Nanobody mutations against a RelE/ParE family toxin

The nanobody covers a largely helical surface of a type II toxin-antitoxin RelE/ParE family toxin from the Terrabacteria group, along with a nearby loop and strand. All structures and binding effects here are computed, not measured.

Target sequence: MYEIIFYDTADGKCPVQDFLDSLDSKFLAKTLRTIDLLETNGPLLREPYSKPLENGIFELRTKHGSDINRVFYFFIIGQKIILTNGIIKKTNKTPKSAIDLAKKYKTDYEWRHRNEQL

Starting nanobody: QVQLVESGGGLVQAGGSLRLSCAASGFISNIANIAWYRQAPGKEREWVAAIIPRGGRIRYADSVKGRFTISRDNAKNTVYLQMNSLKPEDTAVYYCNVEEERGYWDYYDYWGQGTQVTVSA

Predicted structure:
């Protein structure tokens, strides 16, 4: 359905991969399941799994016990979804710093790929 | 109804090997995670290794990487932990865990009763 792409920084780091690598196996398994739901449903994915934020950024939510992780993403042309970064917070409100980082990564991605037509 | 039973524990000298088995008494549909945990006396239970069936992913705790191998035989409903190059610090009760997805955000954990592994110096 949609292609899931992990954002890479200009120096070759992958924030989402680093985040996934930090998760215990149960939380990772659930997070991968939620990413599969995003791949299948794309823009149709809704709460509790997905929540729109600002500037075209969405959060993908995975629950494990009392913890919720959030993976931020945005859409690009061609049925593609770019995952930017992830966090774990127990609060029900996403920190501004995490959203700002997702916006920074989105801007970086769009600039570096601005000449990729089709 | 479904029970997990660990076996294969025992006393072994440092540098030795053991193979743990975990057999399920019945069918568990829709397995999200399969794992081994261990608990040493006076310590909290810690994760050791896991199989995530989605994508065939396998993970190990840093303390056991290169020494332990997790595997499963679906036909026998059995999960294994091959433990090589054992150290005294591997001494613990080892528990097998299977997590079933029963619905979205609705998971059930099956736990075994554990098998003792003792590694002498």
């Amino acid at each position: 359905m949609y292609e899931i792409i992990f954002y890479d920084t200009a120096d070759g780091k992958c924030p989402v991969q680093d985040f996934l690598d930090s998760l215990d196996s149960k939380f990772l398994a659930k997070t991968l399941r939620t990413i599969d739901l995003l791949e299948t449903n794309g823009p149709l994915l809704r709460e509790p799994y997905s929540k729109p934020l600002e500037n075209g950024i969405f959060e993908l939510r995975t629950k494990h016990g009392s913890d919720i992780n959030r993976v931020f993403y945005f859409f690009i042309i061609g049925q593609k979804i770019i995952l930017t970064n992830g966090i774990i917070k127990k609060t029900n409100k996403t920190p501004k710093s995490a959203i700002d980082l997702a916006k920074k990564y989105k801007t970086d991605y769009e600039w570096r790929h601005r000449n990729e037509q089709l | 109804q479904v029970q997990l039973v660990e076996s294969g524990g025992g006393l072994v000298q440092a540098g030795g090997s053991l193979r743990l088995s975990c057999a399920a008494s019945g069918f568990i549909s829709n397995i999200a995670n399969i794992a081994w945990y261990r608990q040493a006396p006076g310590k909290e239970r810690e994760w050791v290794a896991a199989i995530i069936p989605r994508g065939g992913r396998i993970r190990y705790a840093d303390s056991v990487k290169g020494r332990f191998t997790i595997s499963r035989d679906n036909a026998k409903n059995t999960v294994y932990l091959q433990m090589n190059s054992l150290k005294p610090e591997d001494t613990a009760v080892y528990y097998c865990n299977v997590e079933e997805e029963r619905g979205y955000w609705d998971y059930y954990d099956y736990w075994g009763q554990g098998t003792q592994v003792t590694v002498s110096a």

Numbering is sequential along each chain, not by an antibody scheme. Every mutation is in the binder and is made on the running best, initially the starting nanobody.

1. Q: Arg59 in CDR2 rests against target Leu28, and Glu101 in CDR3 forms a salt bridge with target Arg33. What does Arg59Phe/Glu101Gln do? A: It is predicted to weaken binding greatly and is dropped. No reliable pose emerges. Losing the salt bridge may matter, but the two effects cannot be separated.

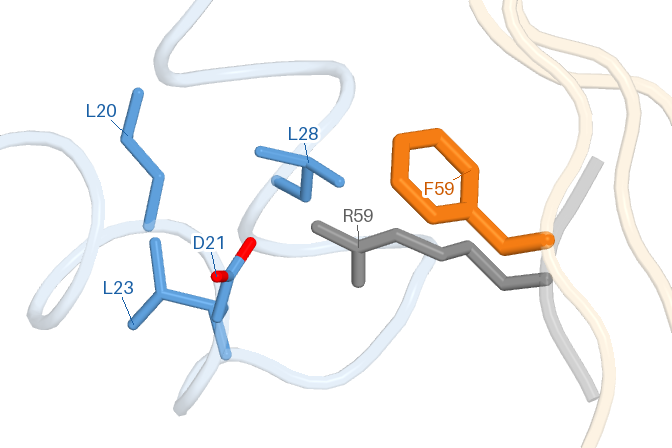
Arg59Phe beside target Leu20, Asp21 and Leu28, with the old side chain gray, the new one orange and target residues blue. Here and below, any dashes link polar atoms that lie close in one sampled model; a bond that most other predictions lack is treated as absent in the text.

2. Q: Asn33 in CDR1 touches target Ser25 and Lys26. Arg54 in CDR2 contacts target Leu32 and Arg33 and pairs with target Asp36. How does Asn33Arg/Arg54Lys fare? A: The calculation strongly disfavors it, so it is discarded. Its placement is uncertain. Added positive charge near target Lys26 or lysine's shorter reach could be responsible.

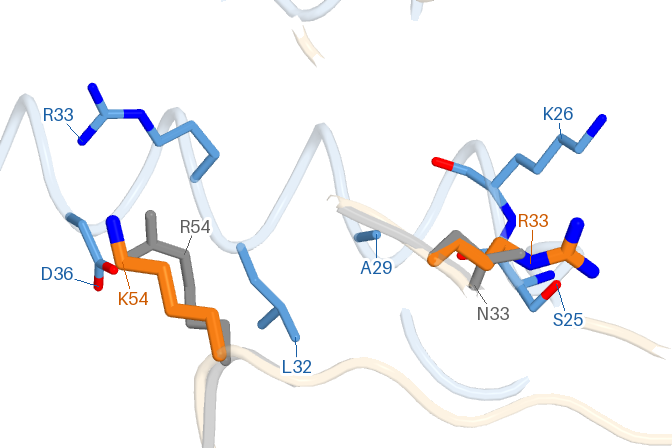
Asn33Arg/Arg54Lys laid onto the earlier pose, near target Ser25, Lys26, Arg33 and Asp36.

3. Q: Tyr104 in CDR3 hydrogen-bonds to target Thr34 and lies against target Leu37 and Tyr49. What follows from Tyr104Asn? A: It is predicted to impair binding and is not kept. The complex cannot be modelled with confidence, but a small polar amide probably suits these hydrophobic neighbors poorly.

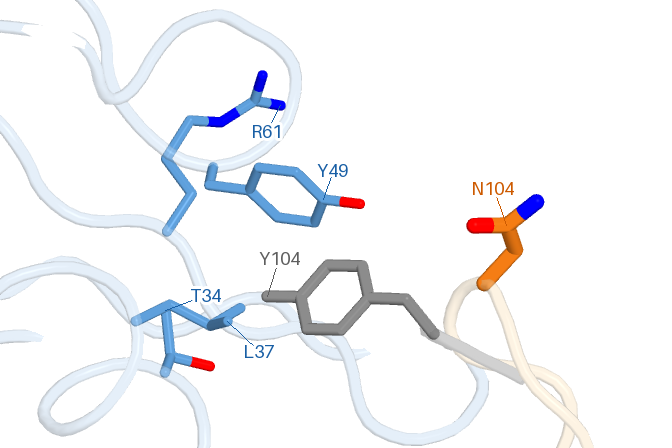
Tyr104Asn laid onto the earlier pose, near target Thr34, Leu37 and Tyr49.

4. Q: Binder Asn33 sits against target Ser25 and Lys26. What is the effect of Asn33Asp alone? A: Binding is predicted to weaken sharply, and Asn33 stays. There is no dependable pose. Despite the nearby lysine, a carboxylate may be costly to strip of water here.

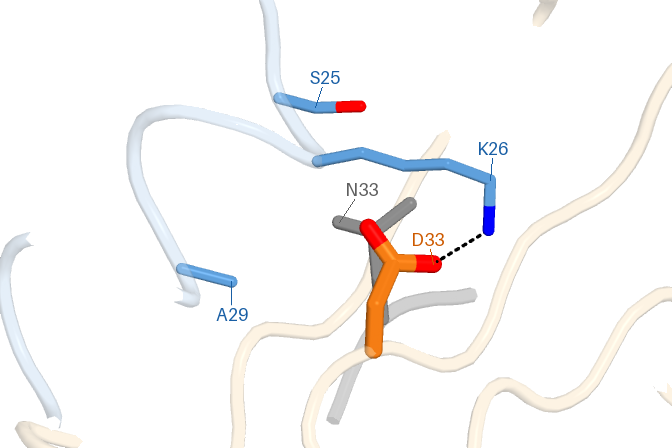
Asn33Asp beside target Ser25, Lys26 and Ala29.

5. Q: Binder Glu101 pairs with target Arg33. What happens with Glu101Lys? A: This variant is heavily disfavored by the calculation and set aside. It yields no trustworthy pose, probably because the charge reversal turns attraction into repulsion.

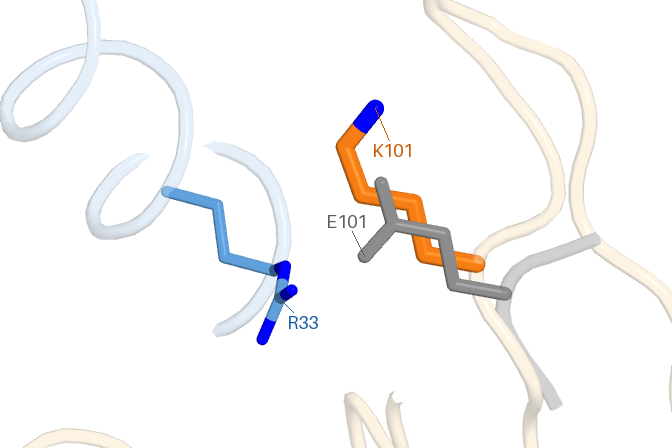
Glu101Lys beside target Arg33.

6. Q: Tyr107 in CDR3 leans on target Lys30. How does Tyr107Phe compare? A: Predicted binding is about the same, and Tyr107 is retained. Phenylalanine keeps the contact, suggesting that the hydroxyl adds little.

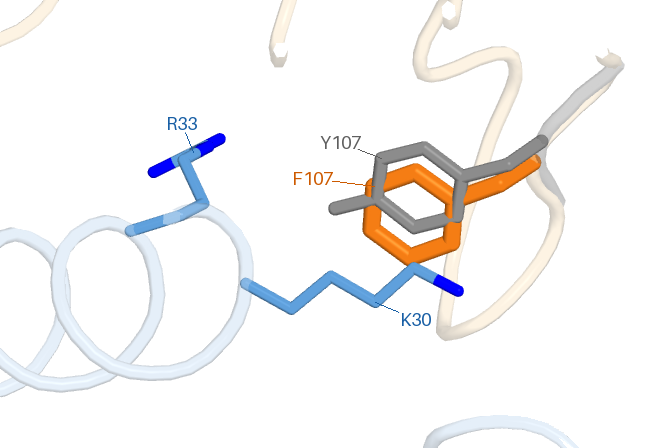
Tyr107Phe beside target Lys30 and Arg33.

7. Q: Binder Arg59 touches target Leu28, while Trp105 in CDR3 covers target Pro48, Arg61, Thr62 and Lys63. What does Arg59Ala/Trp105Leu do? A: It is predicted to impair binding severely and is dropped. No convincing pose is found. Both side chains shrink, and either could leave too little contact surface.

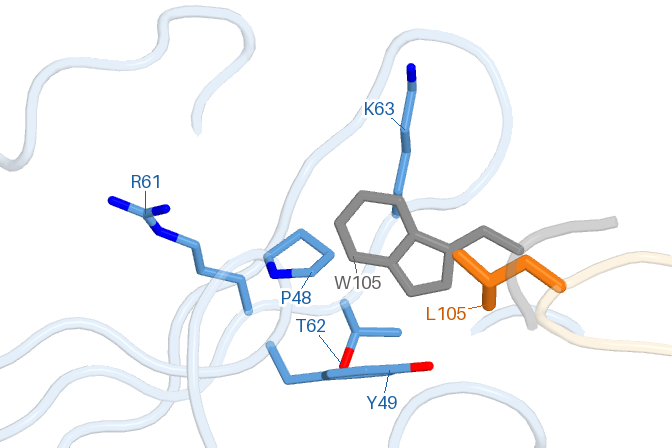
Trp105Leu among target Pro48, Tyr49, Arg61, Thr62 and Lys63.

8. Q: Arg57 in CDR2 lies against target Leu32. What comes of Arg57Trp? A: It is predicted to strengthen binding and becomes the running best. Tryptophan meets target Leu20 and Leu28 as well as Leu32, and binder Tyr104 gains contact with target Arg33. A broad indole ring likely suits this leucine patch better than a charged side chain.

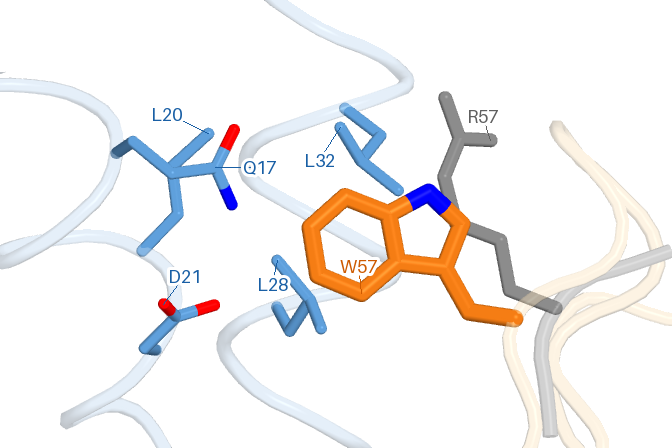
Arg57Trp beside target Leu20, Leu28 and Leu32.

9. Q: Ile52 in CDR2 contacts target Ser25, Leu28 and Ala29. Binder Tyr104 touches target Arg33, Leu37 and Tyr49 and hydrogen-bonds to target Thr34. How does Ile52Tyr/Tyr104Val fare? A: The calculation favors it, and both mutations are carried forward. Tyr52 keeps isoleucine's contacts, reaches target Leu32 and hydrogen-bonds to target Ser25. Val104 retains only target Leu37 and Tyr49 but, unlike asparagine, is nonpolar. Binder Glu99 switches its salt bridge from target Lys30 to Lys26. Fuller coverage of the helix may explain the gain, though neither mutation is tested alone.

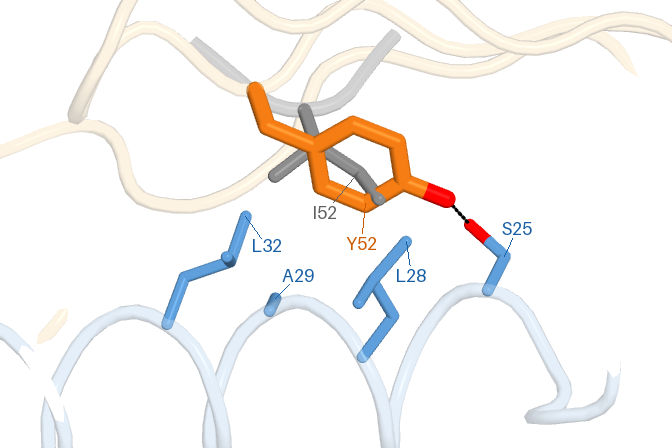
Ile52Tyr beside target Ser25, Leu28, Ala29 and Leu32.

10. Q: Binder Arg54 forms a salt bridge with target Asp36 and lies close to target Arg33. What does Arg54Tyr do? A: Binding is predicted to improve, making this the running best. Tyrosine lies across target Leu32, Arg33 and Asp36, and binder Glu99 returns to target Lys30. Better packing and relief from repulsion by target Arg33 apparently outweigh the lost salt bridge.

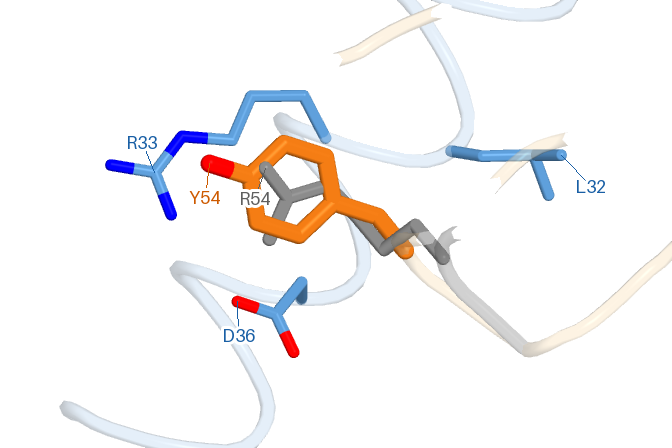
Arg54Tyr beside target Leu32, Arg33 and Asp36.

11. Q: Binder Val104 and Trp105 both touch target Pro48 and Tyr49, and Trp105 also spans target Arg61, Thr62 and Lys63. What is the effect of Val104Leu/Trp105Tyr? A: The pair is predicted to weaken binding and is not adopted. Leu104 keeps valine's contacts, but Tyr105 holds only target Pro48 and Lys63. The smaller ring is the likelier cause, although it is not isolated.

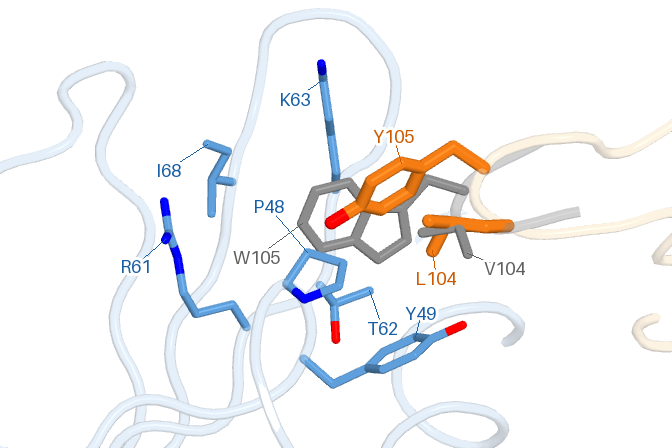
Val104Leu/Trp105Tyr among target Pro48, Tyr49, Arg61, Thr62 and Lys63.

12. Q: Asn97 in CDR3 hydrogen-bonds to target Lys26. What happens with Asn97Ser? A: It is disfavored by the calculation, so Asn97 stays. Serine makes no stable contact with the target and is probably too short to reach the lysine. Binder Asn33 also loses a hydrogen bond to target Ser25, and a new one from binder Asn30 to target Arg33 seems not to compensate.

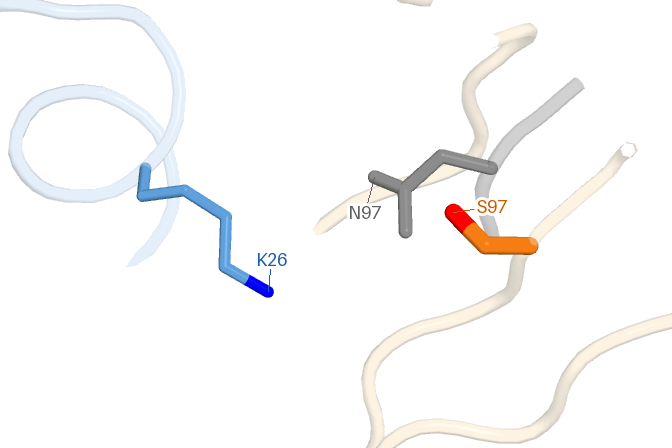
Asn97Ser near target Lys26.

13. Q: Ala32 in CDR1 only grazes target Ala29. How does Ala32Arg fare? A: It is predicted to impair binding greatly and is discarded. The new arginine presses against target Arg33, and binder Glu99 loses its salt bridge to target Lys30. Repulsion on this basic stretch is the likely reason.

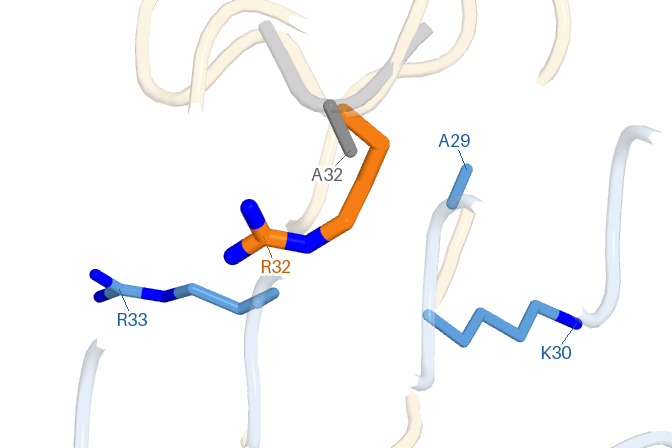
Ala32Arg beside target Ala29, Lys30 and Arg33.

14. Q: Binder Asn33 now hydrogen-bonds to target Ser25 and touches target Ala29. What does Asn33Asp do in this setting? A: The calculation again strongly disfavors it, and it is dropped. With no reliable pose, the contacts give no explanation, but a partly buried charge would fit both results.

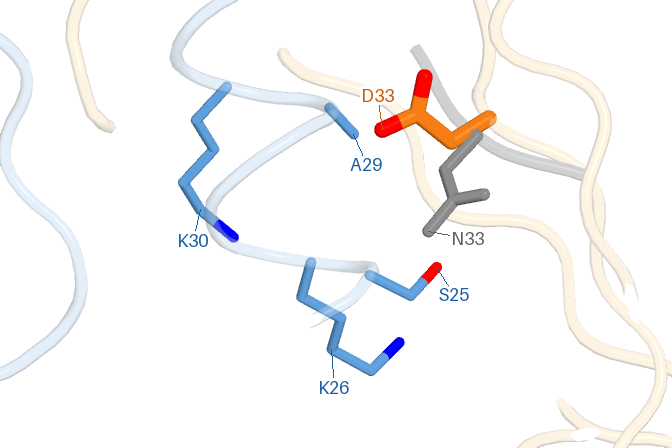
Asn33Asp laid onto the earlier pose, near target Ser25, Lys26, Ala29 and Lys30.

15. Q: Binder Tyr52 hydrogen-bonds to target Ser25 and covers target Leu28, Ala29 and Leu32. What follows from Tyr52Gln? A: Binding is predicted to weaken substantially, so Tyr52 remains. The pose is uncertain. Glutamine can form hydrogen bonds but probably lacks the nonpolar surface that isoleucine and tyrosine supply.

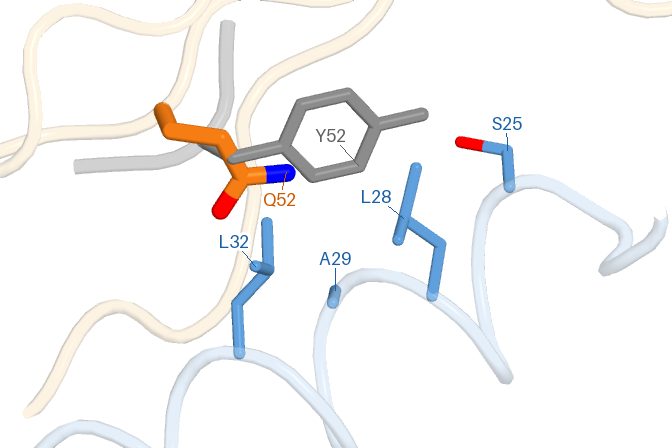
Tyr52Gln laid onto the earlier pose, near target Ser25, Leu28, Ala29 and Leu32.

16. Q: Binder Asn33 contacts target Ser25 and Ala29. How does Asn33Phe compare? A: Predicted binding is essentially unchanged, and the running best stands. Phenylalanine nestles against target Ser25, Lys26 and Ala29. Binder Tyr37 gains a hydrogen bond to target Ser25, binder Trp47 loses its own, and binder Tyr52 shifts to that serine's backbone. These gains and losses may cancel.

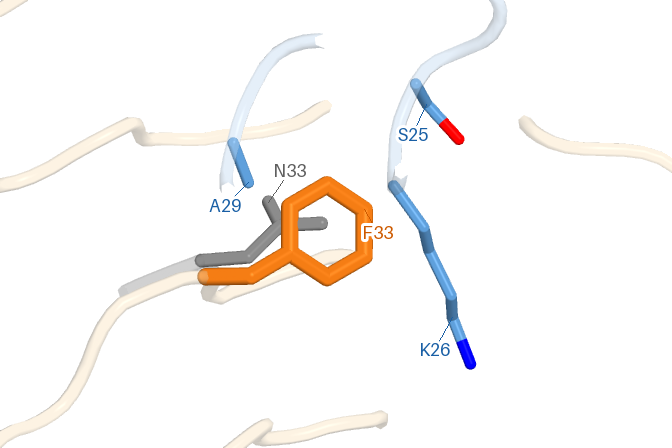
Asn33Phe beside target Ser25, Lys26 and Ala29.

The overall best is variant 10, carrying Ile52Tyr/Arg54Tyr/Arg57Trp/Tyr104Val. It has a confidently modelled interface and is predicted to bind far better than the starting nanobody.

Final sequence: QVQLVESGGGLVQAGGSLRLSCAASGFISNIANIAWYRQAPGKEREWVAAIYPYGGWIRYADSVKGRFTISRDNAKNTVYLQMNSLKPEDTAVYYCNVEEERGVWDYYDYWGQGTQVTVSA

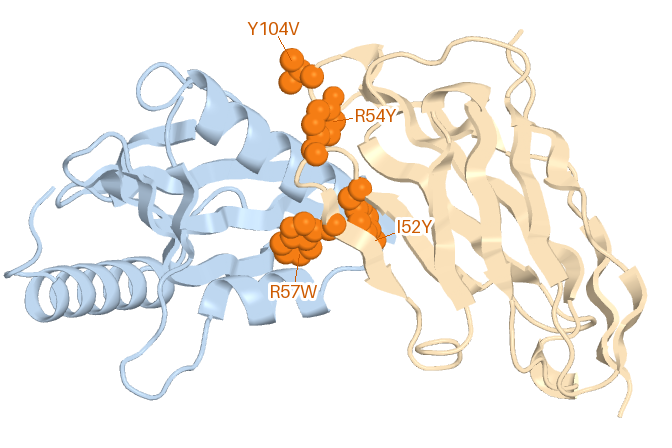
The whole final complex, with the target pale blue, the binder pale orange and side chains that differ from the start as orange spheres.

The predictions favor aromatic side chains in CDR2 over the target's helical face: Trp57 on target Leu20, Leu28 and Leu32, Tyr52 between target Ser25 and Leu32, and Tyr54 across target Leu32, Arg33 and Asp36. In CDR3, they favor a nonpolar residue at 104 and appear to prefer tryptophan at 105, spanning the target's loop and strand. Either tyrosine or phenylalanine serves at 107.

The target's basic residues are met by acidic or polar partners. Binder Glu101 pairs with target Arg33, and binder Asn97 hydrogen-bonds to target Lys26. Binder Glu99 and Asp109 pair with target Lys30 and Lys26, respectively, though neither is tested by mutation. Binder position 33 accepts neutral asparagine or phenylalanine. The predictions argue against aspartate there, positive charge near target Arg33, a shorter side chain at 97, and polar amides at 52 or 104.